# Reading a nanobody interface on a CENP-V/GFA domain

The target is a CENP-V/GFA domain-containing protein from a eukaryote, and the binder is a nanobody, a single antibody domain. Every structure here is modelled, and every effect on binding is a computed judgement from how a structure prediction model rated the interface; nothing was measured.

Target sequence: MTTSIPDTPTFIPPNNSLTHDGWSNEDEATATCFCGKVQIVFPLKSPGLANTFLCNCTDCRKVTASMFATNFTTRDSHTRFSRGEDHLTLFVQDQTTTTGKNMINGFCKTCGTLMYRKSEGFEGMKFLRVGTVDDFKLHDTVLKPQHEQFVGCRVGWWSGVDDAKKYEKMME

Starting design: EVQLVESGGGLVQAGGSLRLSCVASGIDIEDSVIAWYRQPPGNERDWVATINVDGTSYADSVKGRFTVSRDNAKNTLYLQMNSLEPEDTATYYCWDFWNFIWGQGTLVTVSS

Backbone model:
């Protein structure tokens, strides 16, 4: 039942978004694309929420059009689309991945918001984007990056994430 | 404290078989995503296989020869390696994707 809205106040980011129906509670929260057509409900607790990480690699820079990507991993069995799964356009990349398997990027086909990445080498999970999460308090708390990847690729004008574990590559 | 301990490595002749174990503590292996990686001498770590509750995936170089399985009661992941080739010589590691934790590795040497 994907339309349940909790008793707690809903936080809607201050922008020109087309919808204001994002929500969070102690167990779950929403991530919504800019235009509102795609919304994902994801877990805030283990085992559904696994990790939070920032990636400096050049693939992430290109696919996000930003100097780094901020991500969190969720288990597919605890993650659902409340709407708009059929409104995604998929971009598949296979040339730059560390597993040699496809990386699938799901964008809202209307507004271009990148909603998730998925690795065919690591089935059963999605890498969601912290910036799509509607409750902005979660950006600073539960979803703060605990791992920072590809630190050698970091742009020279910033020093990275305080207190995050640092990696020269994805996991080392 | 999360720990992964690999064992079962050794010397084996080409064409032979070996089963590696990865014993986990501090996590419930059923609730995590664990991958096997290998590091050939003088090279970087290569992905071998991934297992979670939703399925398994394998690198093309090992597909059909290697099988990952788990025993939840023993909190242990297994890598069954058949039809071994000298190119399979490496230190084999298990890695917990949830916590970004590596095991210490177990050495497999395949002689021709």
């Amino acid at each position: 039942m994907t339309t349940s809205i909790p008793d707690t106040p809903t936080f809607i980011p201050p922008n020109n978004s087309l919808t204001h129906d994002g929500w969070s509670n102690e167990d779950e929260a929403t991530a919504t694309c800019f235009c509102g057509k795609v919304q994902i409900v994801f877990p805030l607790k283990s085992p559904g929420l696994a990790n939070t990480f920032l990636c400096n690699c050049t693939d992430c820079r290109k696919v996000t059009a930003s100097m780094f990507a901020t991500n969190f991993t969720t288990r597919d069995s605890h993650t659902r689309f409340s709407r708009g799964e059929d409104h995604l356009t998929l971009f598949v990349q296979d040339q730059t991945t560390t597993t040699g398997k496809n990386m699938i990027n799901g964008f809202c086909k209307t507004c271009g918001t990148l909603m998730y990445r998925k690795s065919e080498g690591f089935e059963g999970m999605k890498f969601l984007r912290v910036g799509t999460v509607d409750d902005f308090k979660l950006h600073d708390t539960v979803l703060k990056p605990q791992h920072e990847q590809f630190v050698g690729c970091r742009v020279g004008w910033w020093s990275g994430v305080d207190d995050a574990k640092k990696y020269e590559k994805m996991m080392e | 404290e999360v720990q992964l301990v690999e064992s079962g490595g050794g010397l084996v002749q080409a064409g032979g078989s070996l089963r590696l174990s990865c014993v986990a503590s501090g996590i419930d292996i059923e609730d995590s995503v664990i991958a096997w990686y290998r590091q050939p001498p003088g090279n970087e770590r290569d992905w071998v296989a991934t297992i979670n509750v939703d399925g398994t995936s394998y690198a093309d170089s090992v597909k059909g020869r290697f099988t990952v399985s788990r025993d939840n009661a023993k909190n242990t992941l297994y890598l069954q390696m058949n039809s071994l080739e000298p190119e399979d010589t490496a230190t084999y590691y298990c890695w917990d994707f949830w916590n970004f934790i590596w095991g210490q590795g177990t050495l497999v040497t395949v002689s021709s």

Residues are numbered sequentially along each chain. In the starting model, CDR3 supplies much of the greasy contact: the binder's W95 and F97 both reach target M125 or its neighbours F122 and M171, W98 covers target A50, R75 and M125, and F100 rests on target N51, H147 and Y167. CDR2 lies along the target loop G121–G124, where binder T50 and N52 hydrogen-bond to the backbone. Binder D31 and V33, in CDR1, meet target R75 and M125. At the framework edge, binder E44 and R45 pair with target K169 and E172.

Each variant below changes the current lead, the best design so far, and is compared with it.

## G55I

G55 is in CDR2, near the target's E123–G124 loop. With no side chain, it makes no steady contact with the target.

This variant brings a predicted gain and becomes the current lead. I55 only grazes target E123 and G124, while the unchanged binder N52 picks up a hydrogen bond to target R75. A plausible reason is that the larger, greasy side chain covers some surface that glycine left open.

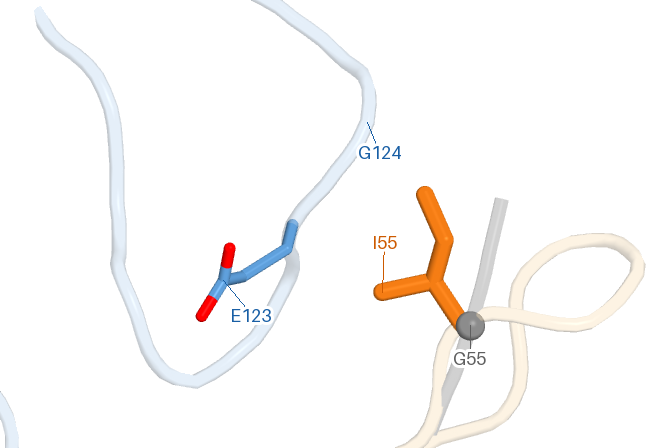
G55I beside target E123 and G124, with the old side chain in gray, the new one in orange and the target's residues in blue. Each close-up shows one of several predicted models, with close polar atoms joined by dashes; a bond that most other predictions lack is treated as absent in the text.

## N52R

N52, also in CDR2, uses its side chain to hydrogen-bond to target R75 and to the backbone of target E123 and G124. The change swaps a compact, neutral amide for a long, positively charged side chain.

Predicted affinity decreases sharply, and the lead stays as it was. The model settles on no reliable placement, so there are no new contacts to read. A likely problem is a second positive charge arriving close to target R75.

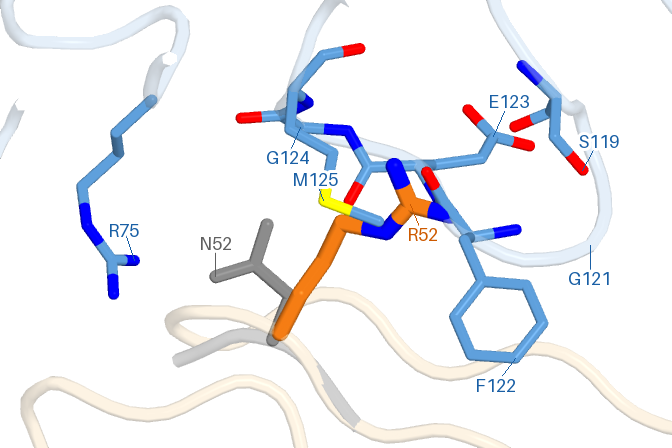
N52R laid onto the earlier design's pose, near target R75, E123 and G124.

## S32P, T50I and S57T

Three changes come together. In CDR1, S32 lightly touches target R75. In CDR2, the side chains of T50 and S57 hydrogen-bond to the backbone of target G121 and E120 respectively; T50 also rests on target F122, and S57 on G121.

The outcome is a large predicted loss, and the lead is kept. Without a trustworthy pose, the blame can't be divided. One candidate is T50I, since isoleucine can't make the hydrogen bond that threonine made.

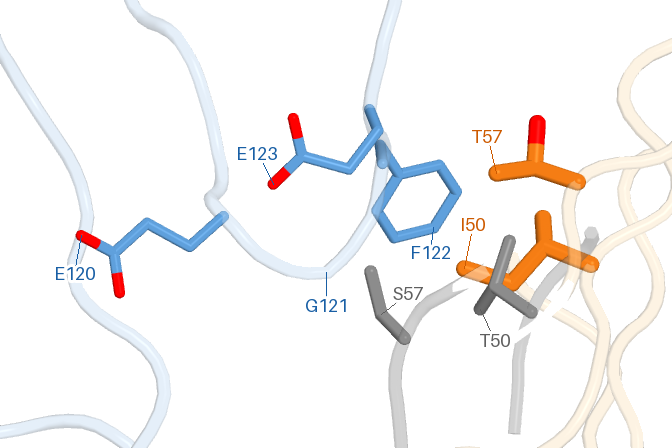
T50I and S57T beside target E120, G121, F122 and E123.

## F97V

In CDR3, F97 hydrogen-bonds to target N51 through its backbone, while its ring lies against target T73, F122, M125 and F127.

The prediction hardly moves: this variant ranks level with the current lead, which is not replaced. V97 keeps the backbone hydrogen bond and still meets target F122 and M125, but loses T73 and F127. Binder W95 also loses its contact with F122. Perhaps the retained backbone bond and a smaller greasy side chain do enough here.

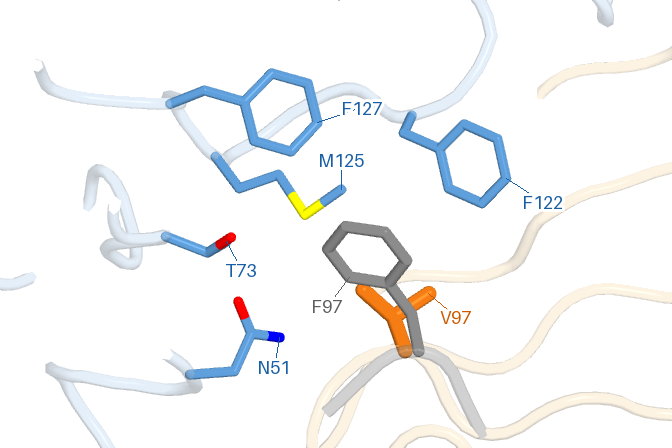
F97V beside target N51, T73, F122, M125 and F127.

## N52D

Back at N52, the side chain still bonds to target R75 and to the backbone of target E123 and G124. Aspartate is close to asparagine in size but carries a negative charge.

There is a predicted loss, so N52 remains. D52 forms a salt bridge with target R75, yet the hydrogen bonds to the E123 and G124 backbone disappear. Nearby, binder S57 gains a hydrogen bond to target E123 but leaves G121. The likely lesson is that the new charge pairing doesn't make up for the lost backbone bonds.

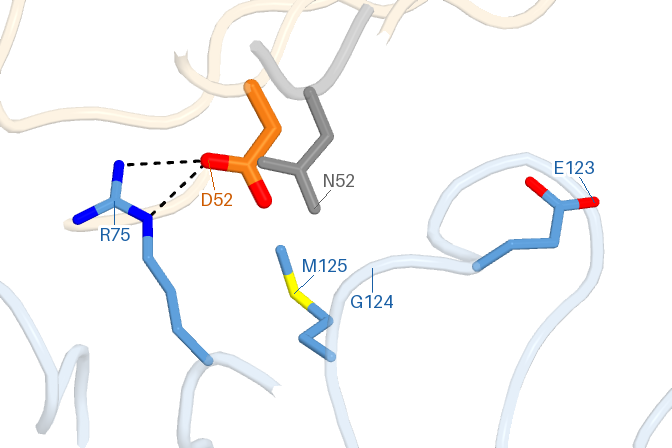
N52D beside target R75, E123, G124 and M125.

## T50I, Y58A and N99R

T50 again offers its hydrogen bond to the target G121 backbone and its contact with F122. Y58, in CDR2, hydrogen-bonds to target K101 through its own backbone. N99, in CDR3, lightly touches target H147.

Predicted affinity falls steeply, and none of the three is carried forward. The model gives no dependable pose, so their effects can't be separated. Losing the polar group at position 50 may again contribute.

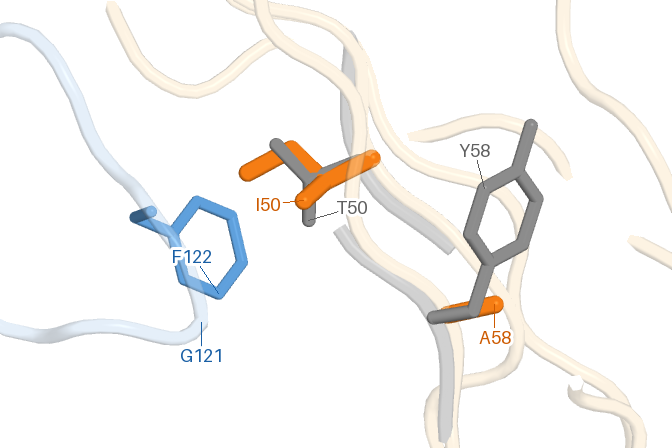
T50I and Y58A laid onto the earlier design's pose, near target G121 and F122.

## S32N, I55F and F100Y

S32 sits by target R75 and I55 by target E123 and G124, both in light contact. F100, in CDR3, is more embedded, against target N51, H147 and Y167. Tyrosine would add a hydroxyl to that ring.

A large predicted loss follows, and the lead is unchanged. The placement is too uncertain to show which change matters. A polar hydroxyl in F100's largely aromatic surroundings is one possible cause.

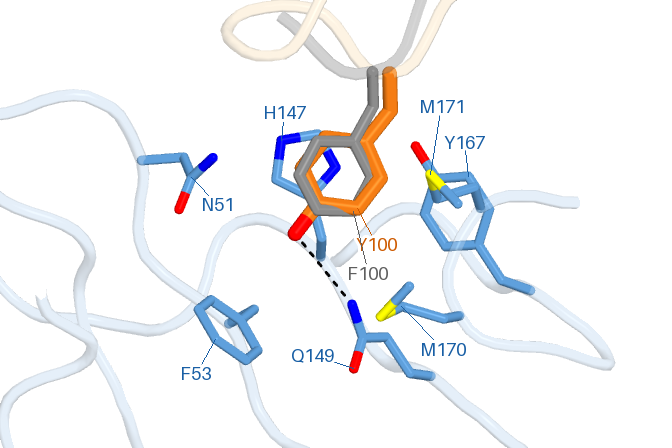
F100Y beside target N51, H147 and Y167.

## V33F

V33 is a CDR1 residue whose small, greasy side chain sits against target M125. Phenylalanine keeps the greasy character but is much bulkier.

The model predicts a severe loss, and V33 stays. No reliable contacts can be read for F33. Because the change stands alone and preserves hydrophobicity, size is the natural suspect: there may be no room for a ring.

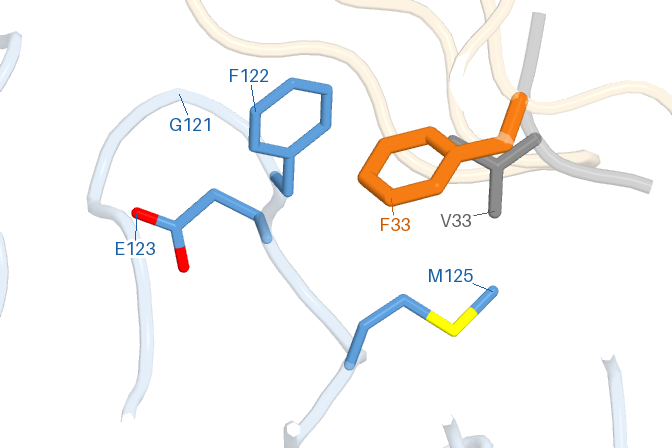
V33F beside target G121, F122, E123 and M125.

## S57H

S57 pairs its small hydroxyl side chain with the backbone of target E120 and lies against target G121. Histidine is also polar, but much larger.

Predicted affinity drops heavily, so serine is retained. The pose is again unreliable. This single change suggests that polarity alone isn't sufficient at position 57, and that histidine's bulk is probably the difficulty.

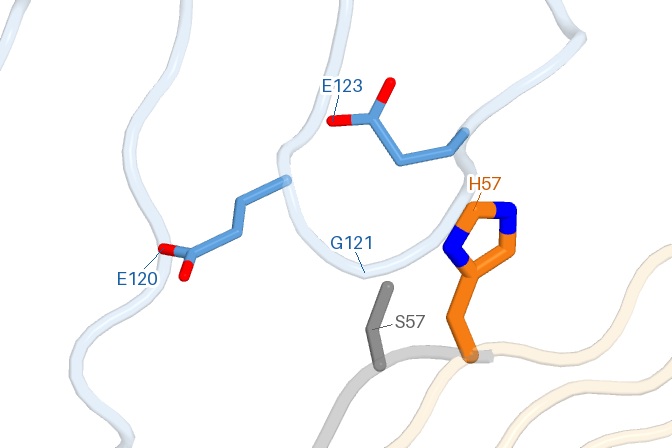
S57H beside target E120, G121 and E123.

## F100W

F100 fills its place against target N51, H147 and Y167. Tryptophan offers a bigger aromatic surface.

The larger ring brings a predicted loss, and the lead holds. W100 keeps target H147 and Y167 and adds F53 and Q149, but gives up N51. More contacts on paper, then, don't mean a better prediction; the extra size may disturb a fit that suited phenylalanine.

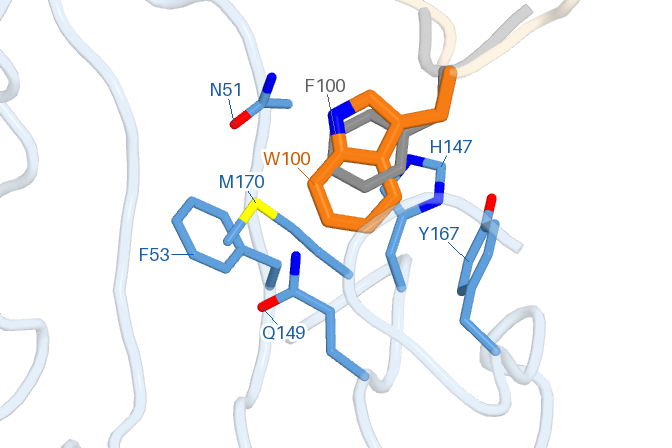
F100W beside target N51, F53, H147, Q149 and Y167.

## V53E

V53, in CDR2, lightly touches target R75. Glutamate replaces its greasy side chain with a longer, negatively charged one.

This is a predicted gain, and E53 joins I55 in the current lead. The new side chain forms a salt bridge with target R75 and a hydrogen bond to target S77. Opposite charges offer a simple explanation: E53 gives R75 a partner that valine could not.

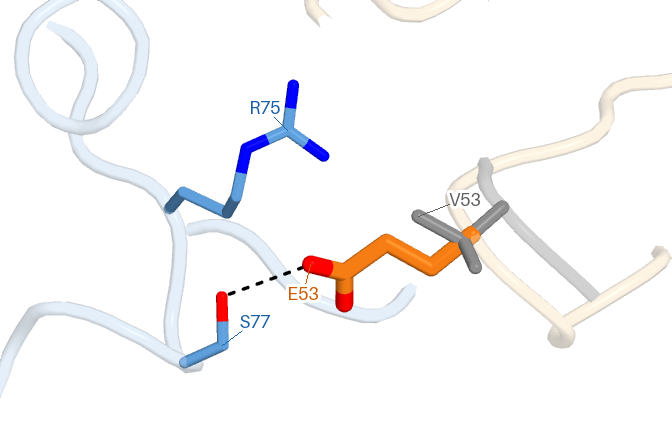
V53E beside target R75 and S77.

## F100A

Here F100 loses its ring altogether, and with it the means to cover target N51, H147 and Y167.

Predicted affinity decreases, and F100 is kept. A100 makes only slight contact with target H147, Y167 and M171. Binder W95 and F97 gain contacts with target F122 and N51, but binder Y37 and W102 no longer rest on M171. Alanine is probably too small to cover this patch.

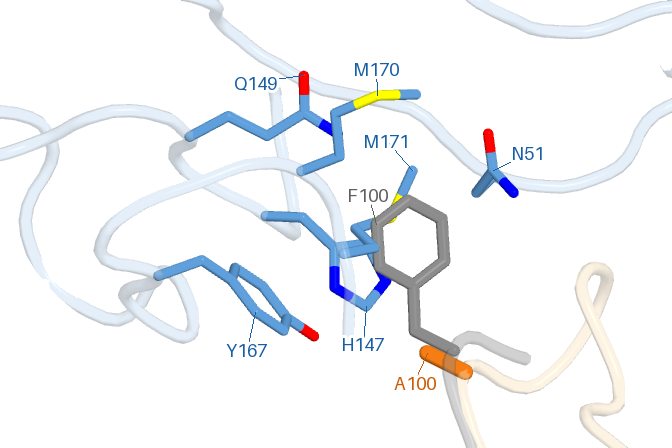
F100A beside target N51, H147, Y167 and M171.

## T50H

T50's side chain bonds to the target G121 backbone and touches F122. This time histidine, polar but larger, takes its place alone.

The result is a predicted loss, with threonine retained. H50 still lies against target F122 but loses the bond to G121. Neighbours loosen too: binder A35 leaves F122, W47 leaves G121, and N52 drops its bond to the G124 backbone. The larger side chain probably disrupts a tightly fitted area.

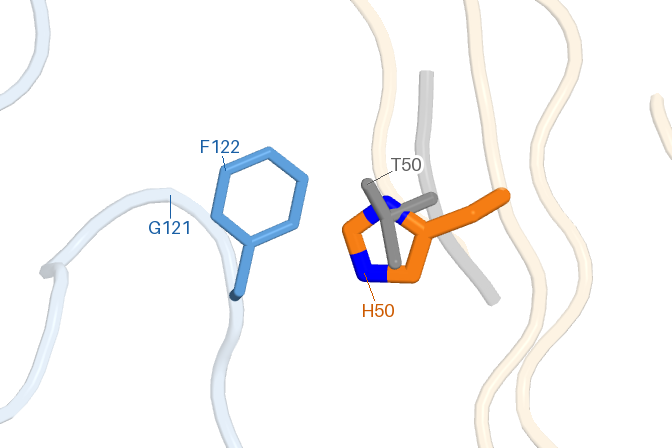
T50H beside target G121 and F122.

## D31L, V33W and W98L

In CDR1, D31 rests on target P47 and bonds to R75 through its backbone, while V33 now touches target F122 and M125. In CDR3, W98 covers target A50, T73, R75 and M125, with hydrogen bonds to P47's backbone from its side chain and to N51 from its own backbone.

Together they give a large predicted loss, and the lead stands. L31 keeps its backbone bond, W33 keeps only M125, and L98 keeps only A50. Leucine can't replace tryptophan's broad surface or its side-chain hydrogen bond, though the shares of the three changes remain unknown.

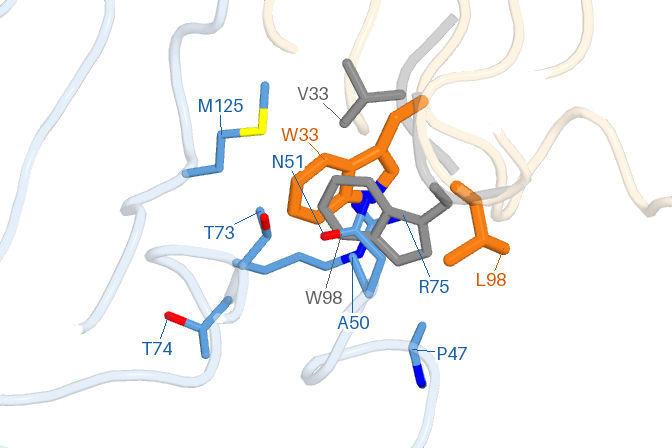
V33W and W98L beside target P47, A50, N51, T73, R75 and M125.

## D31F, T50R and E53H

D31 and T50 hold the contacts already described, and E53 has its salt bridge with target R75 and hydrogen bond to S77.

The prediction worsens greatly, and all three changes are dropped. No pose is firm enough to interpret. Exchanging E53 for histidine removes a full negative charge facing R75, which may be part of the cause, but the variant can't isolate it.

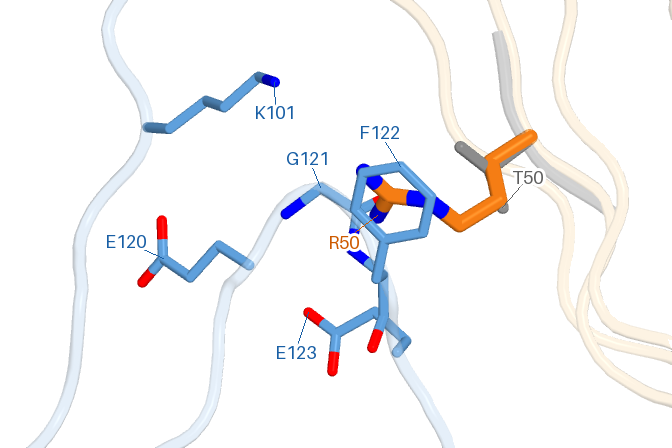
T50R laid onto the earlier design's pose, near target K101, E120, G121, F122 and E123.

## E53D, I55L and F97A

E53 still pairs with target R75, and I55 rests on target E123. F97 bonds to target N51 through its backbone and places its ring against F122, M125 and F127. The changes shorten the acid, reshape the aliphatic side chain and remove the ring.

Together they produce a predicted gain and become the new lead. D53 keeps the salt bridge but not the S77 bond; L55 stays on E123; A97 keeps only its backbone bond. Binder W95 gains contact with target F122. These contacts don't clearly explain the gain, and no single change can claim it.

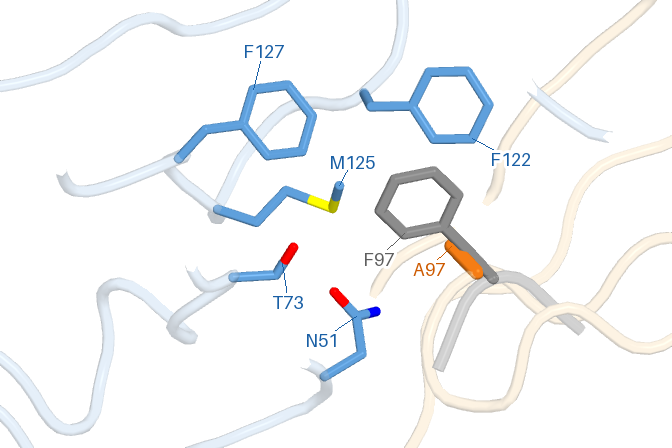
F97A beside target N51, F122, M125 and F127.

## The overall best

That last variant is the overall best, with a large predicted gain over the starting design. It differs from the start by V53D, G55L and F97A.

Final design: EVQLVESGGGLVQAGGSLRLSCVASGIDIEDSVIAWYRQPPGNERDWVATINDDLTSYADSVKGRFTVSRDNAKNTLYLQMNSLEPEDTATYYCWDAWNFIWGQGTLVTVSS

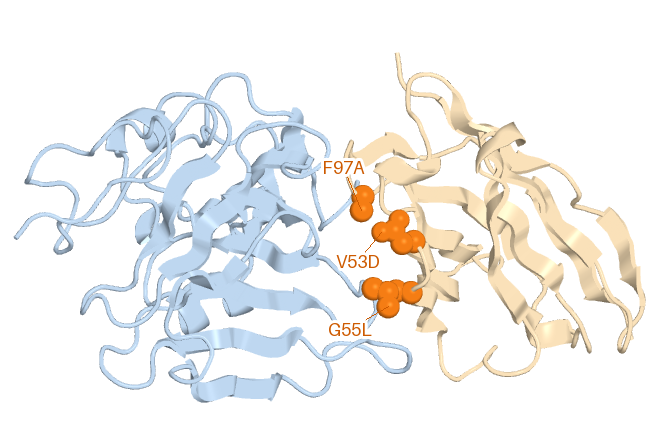
The whole final complex, with the target in pale blue, the binder in pale orange and the side chains that differ from the start as orange spheres.

## What this target wants from a binder

The predictions favor a greasy, aromatic CDR3 surface joined to a compact, polar CDR2. At position 100, phenylalanine is preferred: alanine and tryptophan each bring a loss alone, while tyrosine was tried only in company. W98 has the widest contacts, so keeping it looks prudent, although its replacement was never isolated. Position 97 needs no large ring; its backbone bond to target N51 persists with phenylalanine, valine and alanine.

Along target G121–G124, keep T50, N52 and S57, small or medium polar residues whose side chains reach the target's backbone. Histidine at 50 or 57 and either charge tried at 52 are predicted to hurt. Position 33 favors compact valine over phenylalanine.

Near target R75, an acid at position 53 is favored; glutamate gained alone, and aspartate held the salt bridge within a combined gain. At position 55, a medium aliphatic side chain suits the model: isoleucine gained alone and leucine in combination, while phenylalanine appeared only in a losing group. Above all, avoid adding bulk or charge where a close-fitting side chain already bonds to the target's backbone.